# Minibinder variants against bacterial ribosomal protein bS16

The target was the bacterial small ribosomal subunit protein bS16.

Target sequence: MVKIRLRRMGSKFRPVYKIVAADARAPRDGKFIEALGHYNPNSKELVLNKELVEKWLSQGAKPTDTVANLLKKQK

Starting binder sequence: SEEIRQRGLDIVEAIWFRFDMAVADTGLGYEEYSYKQLKAIADKVIDQVFLDHGITSSFKRRLFRRYFMRDFDPEYAGQ

The two are predicted to dock like this:
Amino acid sequence: MVKIRLRRMGSKFRPVYKIVAADARAPRDGKFIEALGHYNPNSKELVLNKELVEKWLSQGAKPTDTVANLLKKQK
Amino acid sequence: SEEIRQRGLDIVEAIWFRFDMAVADTGLGYEEYSYKQLKAIADKVIDQVFLDHGITSSFKRRLFRRYFMRDFDPEYAGQ
């Protein structure tokens, strides 16, 4: 099963999140299939590749609750 | 089971995301907070996420907080 989830990156004092399609069995910060965007909690910048997000959703990928809420903010 | 594991991963993700957002919302960086202040923010976030997922065990919450705060605890880094 493929999930769309967050991968916490950067330093512990300057976190940045990569939004990724990954196998549900993969470790949280392990290998992922494809990068779909990123989010910076400090700048509030959200970047999404909408085409890739829609591709994975159409193929049955399941977003985590946190990712689902981020997607709603895109309107 | 796999369902329980996925729930745990979602909880960890939500806690880290909300913690980072809570710190960012203050306008201060992590380096401007003491360990005690970061722990207080983490406690509130963990409580909220655990409540959202129906987890009421204080023992599980305390164990997760210890795990979560390892990167910020200078005493723990000596192991």
């Amino acid at each position: 099963m493929v999930k769309i989830r967050l991968r916490r990156m950067g330093s512990k004092f300057r976190p940045v999140y990569k939004i990724v399609a990954a196998d549900a069995r993969a470790p949280r910060d392990g290998k992922f299939i494809e990068a779909l965007g990123h989010y910076n909690p400090n700048s509030k910048e959200l970047v999404l590749n909408k085409e890739l997000v829609e591709k994975w959703l159409s193929q049955g990928a399941k977003p985590t609750d946190t990712v689902a809420n981020l997607l709603k903010k895109q309107k | 089971s796999e369902e329980i594991r996925q729930r745990g991963l979602d909880i960890v993700e939500a806690i880290w995301f909300r913690f980072d957002m809570a710190v960012a919302d203050t306008g201060l960086g992590y380096e401007e907070y003491s360990y005690k202040q970061l722990k207080a923010i983490a406690d509130k976030v963990i409580d909220q996420v655990f409540l959202d997922h129906g987890i009421t065990s204080s023992f599980k919450r305390r164990l997760f907080r210890r795990y979560f705060m390892r990167d910020f605890d200078p005493e723990y880094a000596g192991q």

All structures and effects on binding described here were computed, and none has been tested by experiment.

## 1. Glu13Asp

Binder Glu13, on helix 1, hydrogen-bonded to target Thr64 and the Leu6 backbone, and rested against both residues and Thr66. As a result of Glu13Asp, predicted affinity fell, so the starting design remained the template, the best design so far.

Asp13 traded those contacts for a salt bridge with target Arg28. Being one carbon shorter, it probably could not reach the original partners.

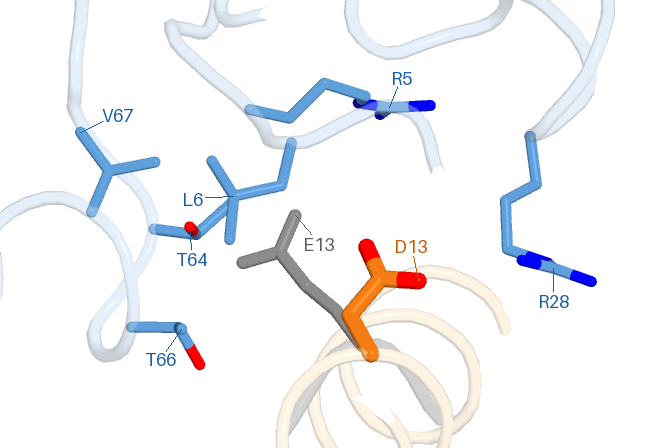
Glu13Asp, with the old side chain gray, the new one orange, and target residues including Leu6, Arg28 and Thr64 blue. Here and below, any dashes link polar atoms that lie close in one sampled model; the text goes by what most predictions agree on, which may be fewer bonds.

## 2. Glu2Asn, Leu9Phe and Phe17Asn

Binder Glu2 and Leu9 only grazed the target, whereas Phe17 nestled among target Leu6, Tyr17, Tyr39, Thr66 and Leu70. Against the template, this candidate was predicted to be far worse.

It could not be placed reliably on the target. Putting a small polar residue into a hydrophobic pocket was the likeliest cause, although the mutations were not separated.

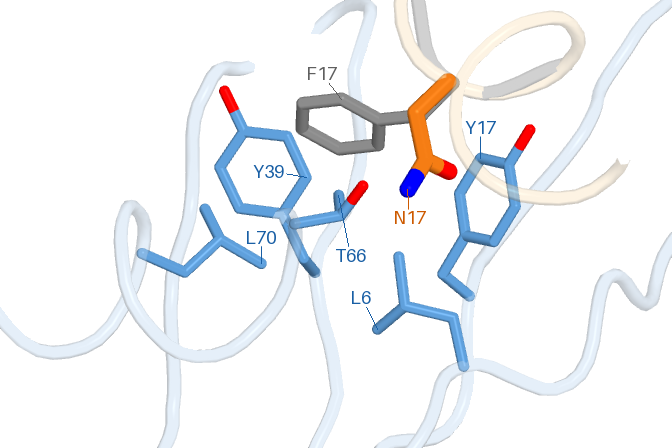
Phe17Asn laid onto the earlier design's pose, among target Leu6, Tyr17, Tyr39, Thr66 and Leu70.

## 3. Leu9Glu

Binder Leu9, on helix 1, lightly brushed target Arg5. Under Leu9Glu, the modelled interface became neither stronger nor weaker, and the template stood.

Glu9 made only glancing contact with target Arg28, apparently too little to matter.

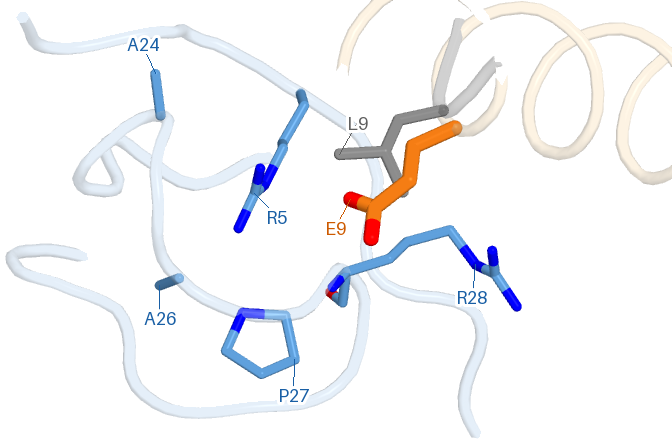
Leu9Glu near target Arg5, Pro27 and Arg28.

## 4. Asp71Glu

Binder Asp71, on helix 3, hydrogen-bonded through its backbone to target Lys12. With Asp71Glu, predicted affinity was neither gained nor lost, and the mutation was set aside.

Glu71 kept the same bond, which presumably did not depend on side-chain length.

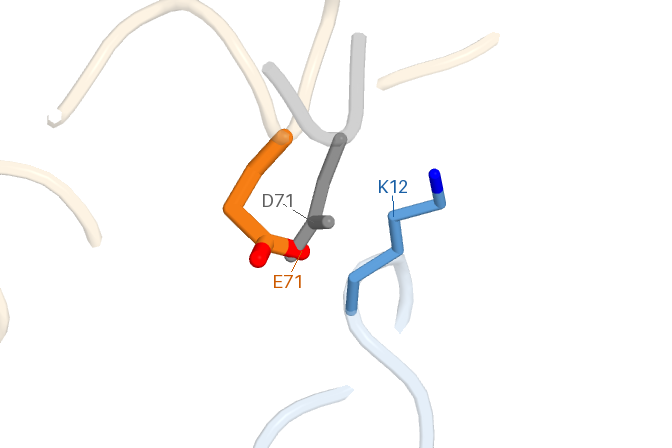
Asp71Glu beside target Lys12.

## 5. Leu9Glu, Asp47Ala and Asp71Glu

This candidate combined the previous two mutations, near target Arg5 and Lys12, with a change at binder Asp47, which had no steady target contact from helix 2. Compared with the template, it was predicted to be better, and all three mutations were carried forward.

Glu9 and Glu71 both formed salt bridges with target Arg28, and binder His53 came against target Asp65. Neither glutamate had helped alone, so they may have cooperated, but Asp47Ala was never tried separately and the credit belonged to the set.

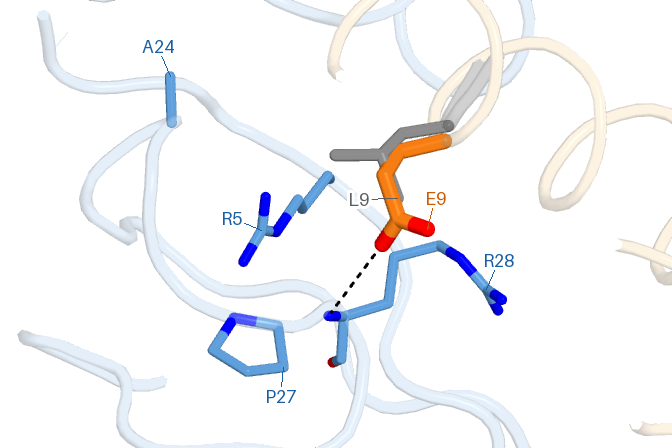
Leu9Glu with target Arg5, Ala24, Pro27 and Arg28.

## 6. Asp20Trp

Binder Asp20, on helix 1, formed a salt bridge with target Arg8, hydrogen-bonded to target Tyr17, and lay against that ring and target Pro15 and Pro41. Under Asp20Trp, the predicted interface became far weaker, and the mutation was dropped.

No dependable pose emerged. Tryptophan removed the charge and was probably too bulky for the site.

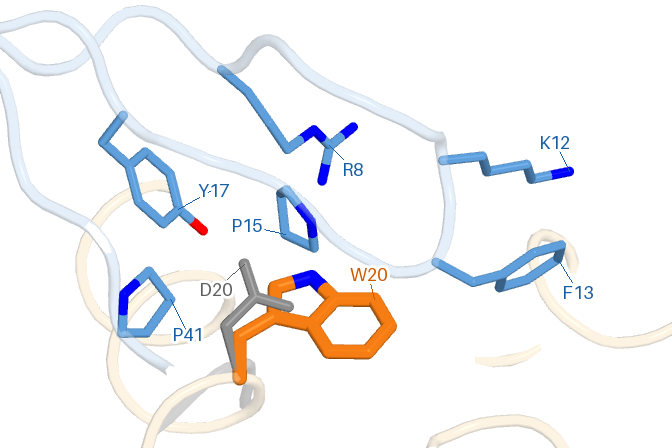
Asp20Trp among target Arg8, Pro15, Tyr17 and Pro41.

## 7. Asp20Tyr

The same binder aspartate, partner to target Arg8 and Tyr17, became tyrosine. As a result, much predicted affinity was lost, and Asp20 stayed.

The pose was again uncertain. A hydroxyl on a large ring apparently could not replace a compact carboxylate.

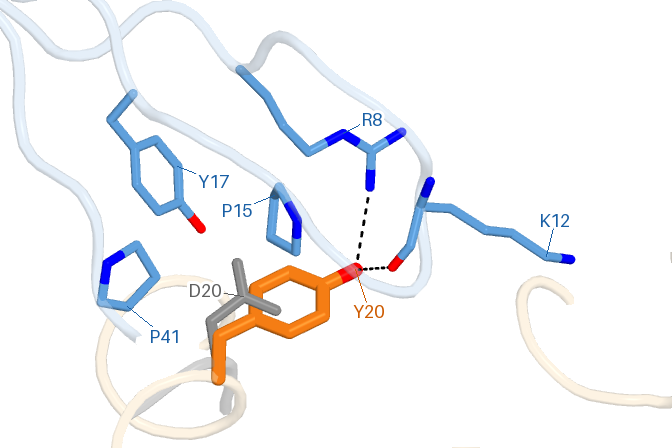
Asp20Tyr among target Arg8, Pro15, Tyr17 and Pro41.

## 8. Met21Val

Binder Met21, on helix 1, lay across target Tyr39, Pro41 and Lys44. Relative to the template, Met21Val was computed to be about equivalent and was not kept.

Val21 only skimmed target Pro41 and Lys44, which suggested that methionine's extra packing contributed little.

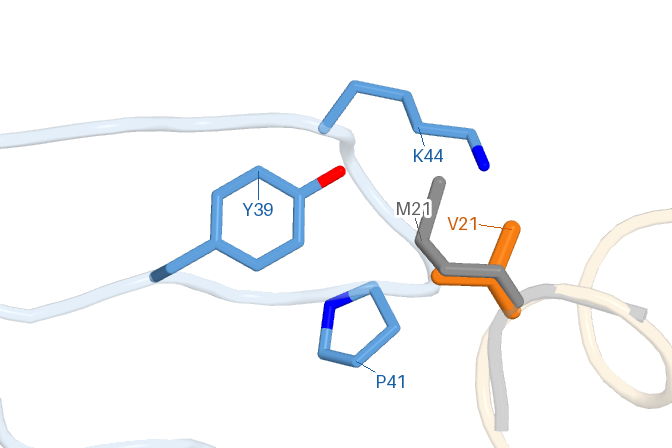
Met21Val beside target Tyr39, Pro41 and Lys44.

## 9. Gln6Glu

Binder Gln6, early in helix 1, had marginal contact with target Ala24 and Arg25. Under Gln6Glu, the modelled interface stayed about as strong, leaving the template unchanged.

Glu6 grazed those residues and target Met1 without forming a salt bridge, probably why the added charge brought nothing.

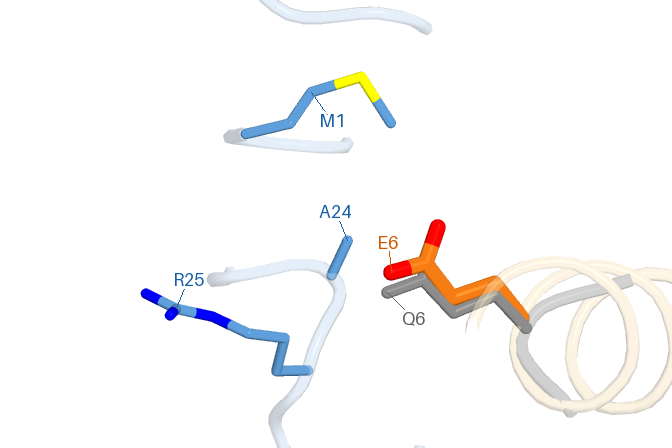
Gln6Glu near target Met1, Ala24 and Arg25.

## 10. Glu13Gln

Binder Glu13, hydrogen-bonded to target Thr64 and the Leu6 backbone, was swapped for its neutral amide. As a result, predicted affinity dropped sharply, and Glu13 stayed.

Gln13 kept the backbone bond but left target Thr64 and leaned on Arg28. That arginine lost its salt bridge with binder Glu9 and its packing with binder Val12. Together with Glu13Asp, this implied that both charge and length mattered.

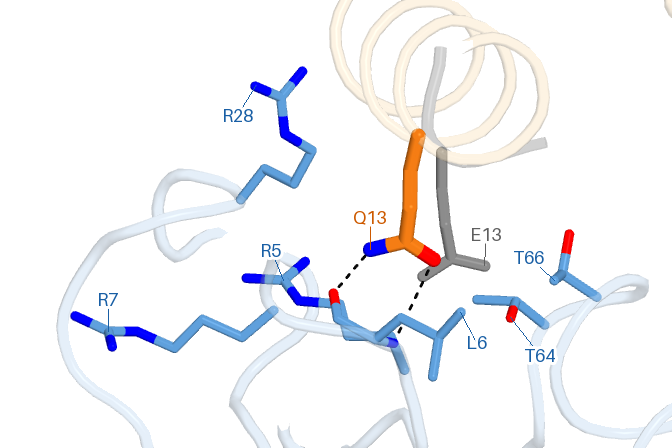
Glu13Gln with target Leu6, Arg28 and Thr64.

## 11. Tyr67Gln

Binder Tyr67, on helix 3, had no lasting contact with the target. Against the template, Tyr67Gln was predicted to be better, and this candidate took over.

Gln67 had no lasting contact either. The only new feature was binder Glu71 sitting near the like-charged target Asp29, so the contacts did not explain the gain.

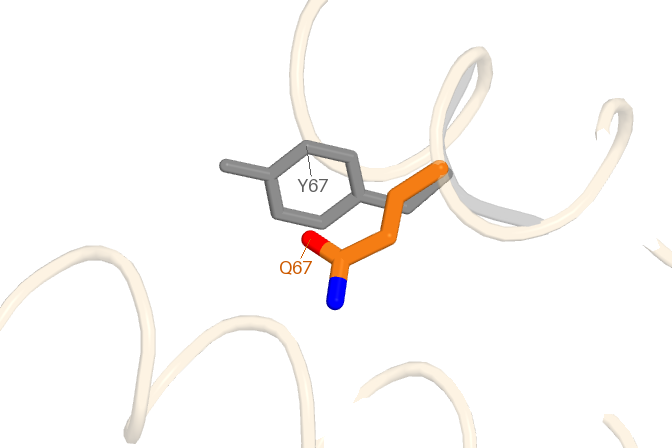
Tyr67Gln, with no target residue close enough to be drawn.

## 12. Trp16Met

Binder Trp16, on helix 1, rested on target Arg8, and its backbone hydrogen-bonded to target Tyr17. Under Trp16Met, the computed interface became much weaker, so Trp16 was retained.

Met16 preserved both contacts, but others shifted: binder Phe17 lost its backbone bond to target Tyr17, and binder Tyr30 left target Pro15. The broad indole probably supported the arginine and seated the helix better than a flexible chain could.

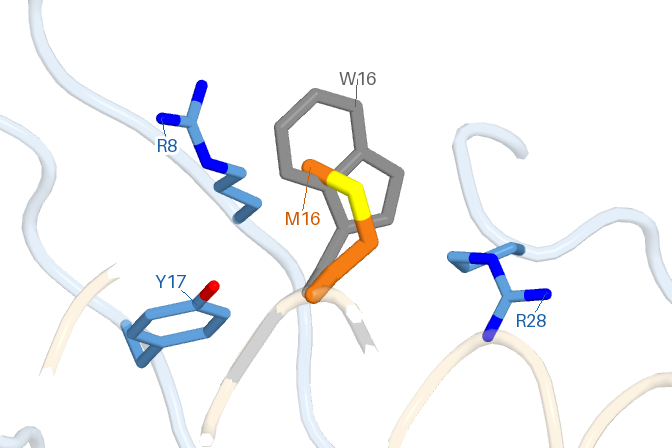
Trp16Met with target Arg8, Tyr17 and Arg28.

## 13. Glu71Gln

Binder Glu71 formed a salt bridge with target Arg28 while lying near target Asp29. As a result of Glu71Gln, predicted affinity declined, and the template stood.

Gln71 lost the salt bridge and bonded through its backbone to target Lys12. In this template, attraction to the arginine seemingly outweighed repulsion from the aspartate.

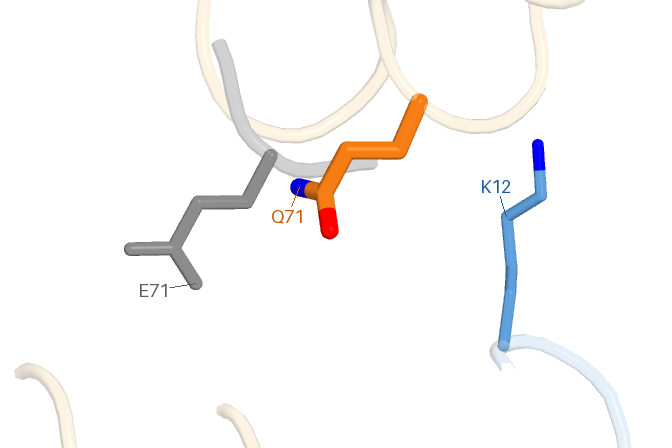
Glu71Gln near target Lys12, with the old binder laid onto the new pose.

## 14. Phe17Ser

Binder Phe17 occupied the pocket lined by target Leu6, Tyr17, Tyr39, Thr66 and Leu70. Compared with the template, Phe17Ser was predicted to be far worse and was discarded.

Ser17 kept only the backbone bond to target Tyr17, and binder Met21 slipped off target Pro41 and Lys44. The pocket evidently favored a large nonpolar group, consistent with the candidate containing Phe17Asn.

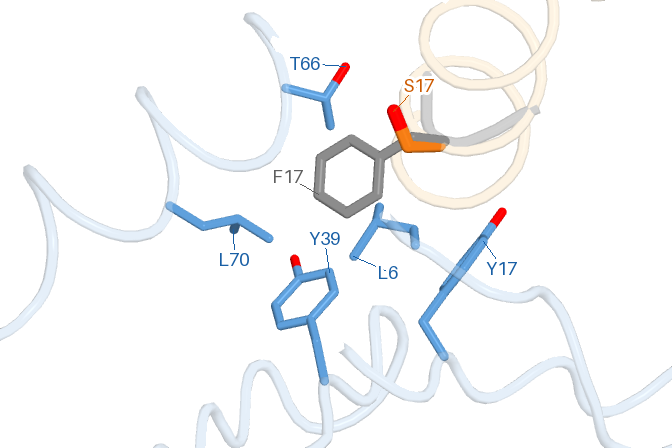
Phe17Ser among target Leu6, Tyr17, Tyr39, Thr66 and Leu70.

## 15. Asp10His, Trp16Gln and His53Arg

Binder Asp10 formed a salt bridge with target Lys3 and touched target Thr64, while binder Trp16 and His53 rested on target Arg8 and Asp65, respectively. Under these mutations, the modelled interface became far weaker, and none was kept.

Arg53 gained a salt bridge with target Asp65, but binder positions 9 and 10 lost theirs. Gln16 still touched target Arg8, yet binder Phe17 lost its backbone bond, as with Trp16Met. Removing the indole plausibly contributed, though its share could not be isolated.

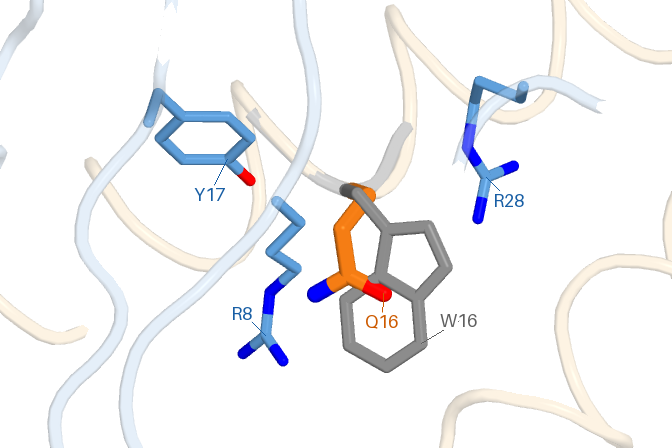
Trp16Gln with target Arg8, Tyr17 and Arg28.

## 16. Glu13Lys, Ala24Val and Glu75Asp

Binder Glu13 engaged target Arg5, Leu6 and Thr64, binder Ala24 touched target Asn42, and the backbone of binder Glu75 bonded to target Lys12. As a result of these mutations, predicted affinity fell steeply, and the template stood.

No trustworthy pose was found. Charge reversal at position 13, near target arginines, was the leading suspect, but the other mutations could not be cleared.

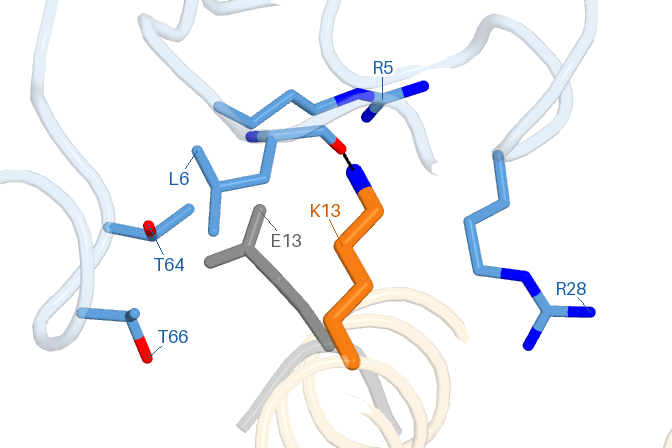
Glu13Lys near target Arg5, Leu6, Arg28 and Thr64.

## 17. Glu75Leu

Binder Glu75, on helix 3, held target Lys12 only through a backbone hydrogen bond. Relative to the template, Glu75Leu was computed to be better and was carried forward.

Leu75 kept that bond and also packed against the lysine, while binder His53 gained a hydrogen bond to target Asp65. Lysine has a long hydrocarbon stem, which probably suited a nonpolar neighbor.

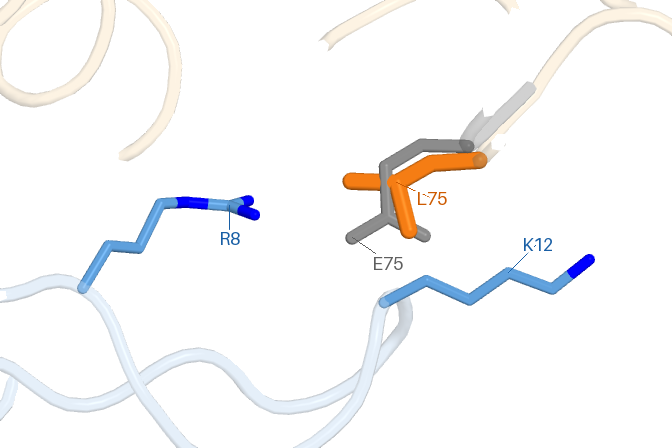
Glu75Leu beside target Arg8 and Lys12.

## 18. Leu75Trp

Binder Leu75 contributed both packing and a backbone bond to target Lys12. Under Leu75Trp, the predicted interface became weaker, so leucine stayed.

Trp75 still lay against the lysine but lost the bond, and binder Gln6, Glu9 and Glu13 also gave up contacts. The larger ring may have nudged the binder out of position.

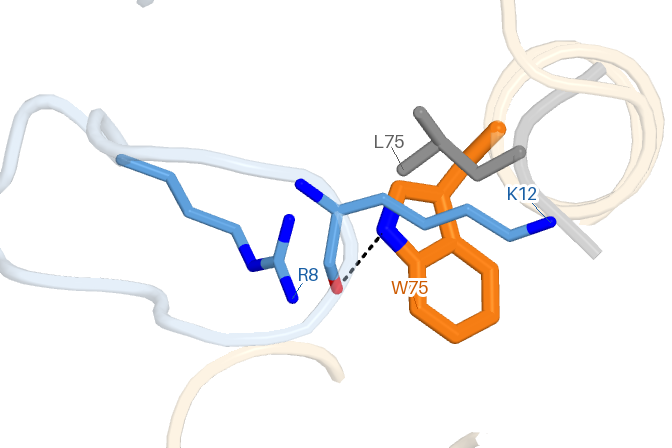
Leu75Trp beside target Arg8 and Lys12.

## 19. Pro74Glu

Binder Pro74, on helix 3, made no persistent target contact. With Pro74Glu, predicted affinity was essentially unchanged, and the mutation was not adopted.

Glu74 found no steady partner either, which probably explained the indifference.

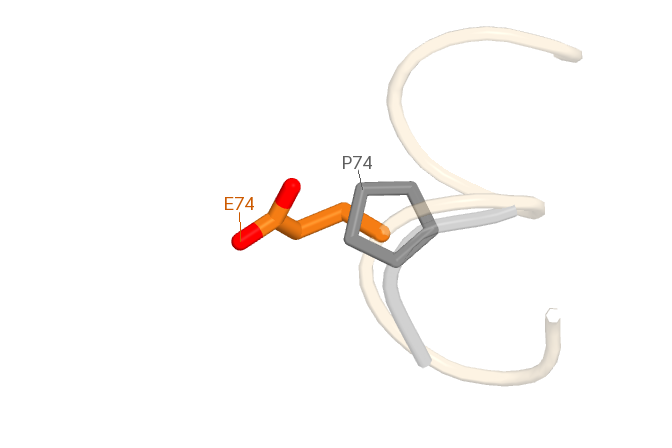
Pro74Glu, with no target residue near enough to be drawn.

## What the predictions favored

The best design was candidate 17, carrying Leu9Glu, Asp47Ala, Tyr67Gln, Asp71Glu and Glu75Leu. It was predicted to bind far better than the start, with a confidently modelled interface.

Final binder sequence: SEEIRQRGEDIVEAIWFRFDMAVADTGLGYEEYSYKQLKAIADKVIAQVFLDHGITSSFKRRLFRRQFMREFDPLYAGQ

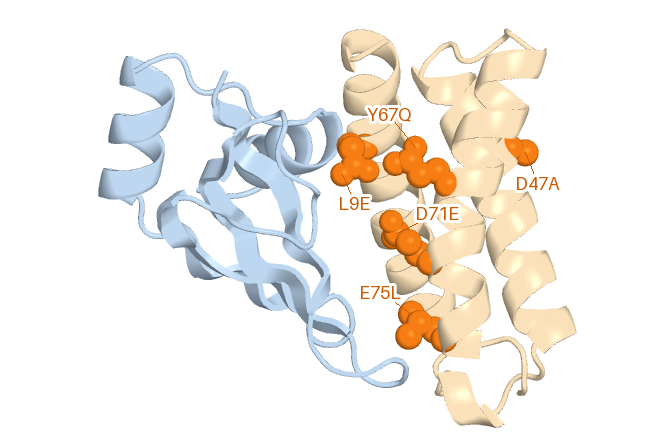
The final complex, with the target pale blue, the binder pale orange, and side chains that differ from the start as orange spheres.

Binder helix 1 carried the core of the interface. The predictions favored glutamate at 13 to reach target Leu6 and Thr64, tryptophan at 16 against target Arg8, phenylalanine at 17 in the hydrophobic pocket, and a compact aspartate at 20 for target Arg8 and Tyr17.

Around that core, they favored glutamates at binder positions 9 and 71, adopted together with Ala47, facing target Arg28, and a medium-sized nonpolar residue at 75 against target Lys12. Binder Gln67 helped for no visible reason, while positions 6, 21 and 74 tolerated the substitutions tried.

The binder changes to avoid, by these predictions, were shortening or neutralizing Glu13, neutralizing Glu71, giving up the aromatic rings at 16 or 17, and placing bulky rings at 20 or 75.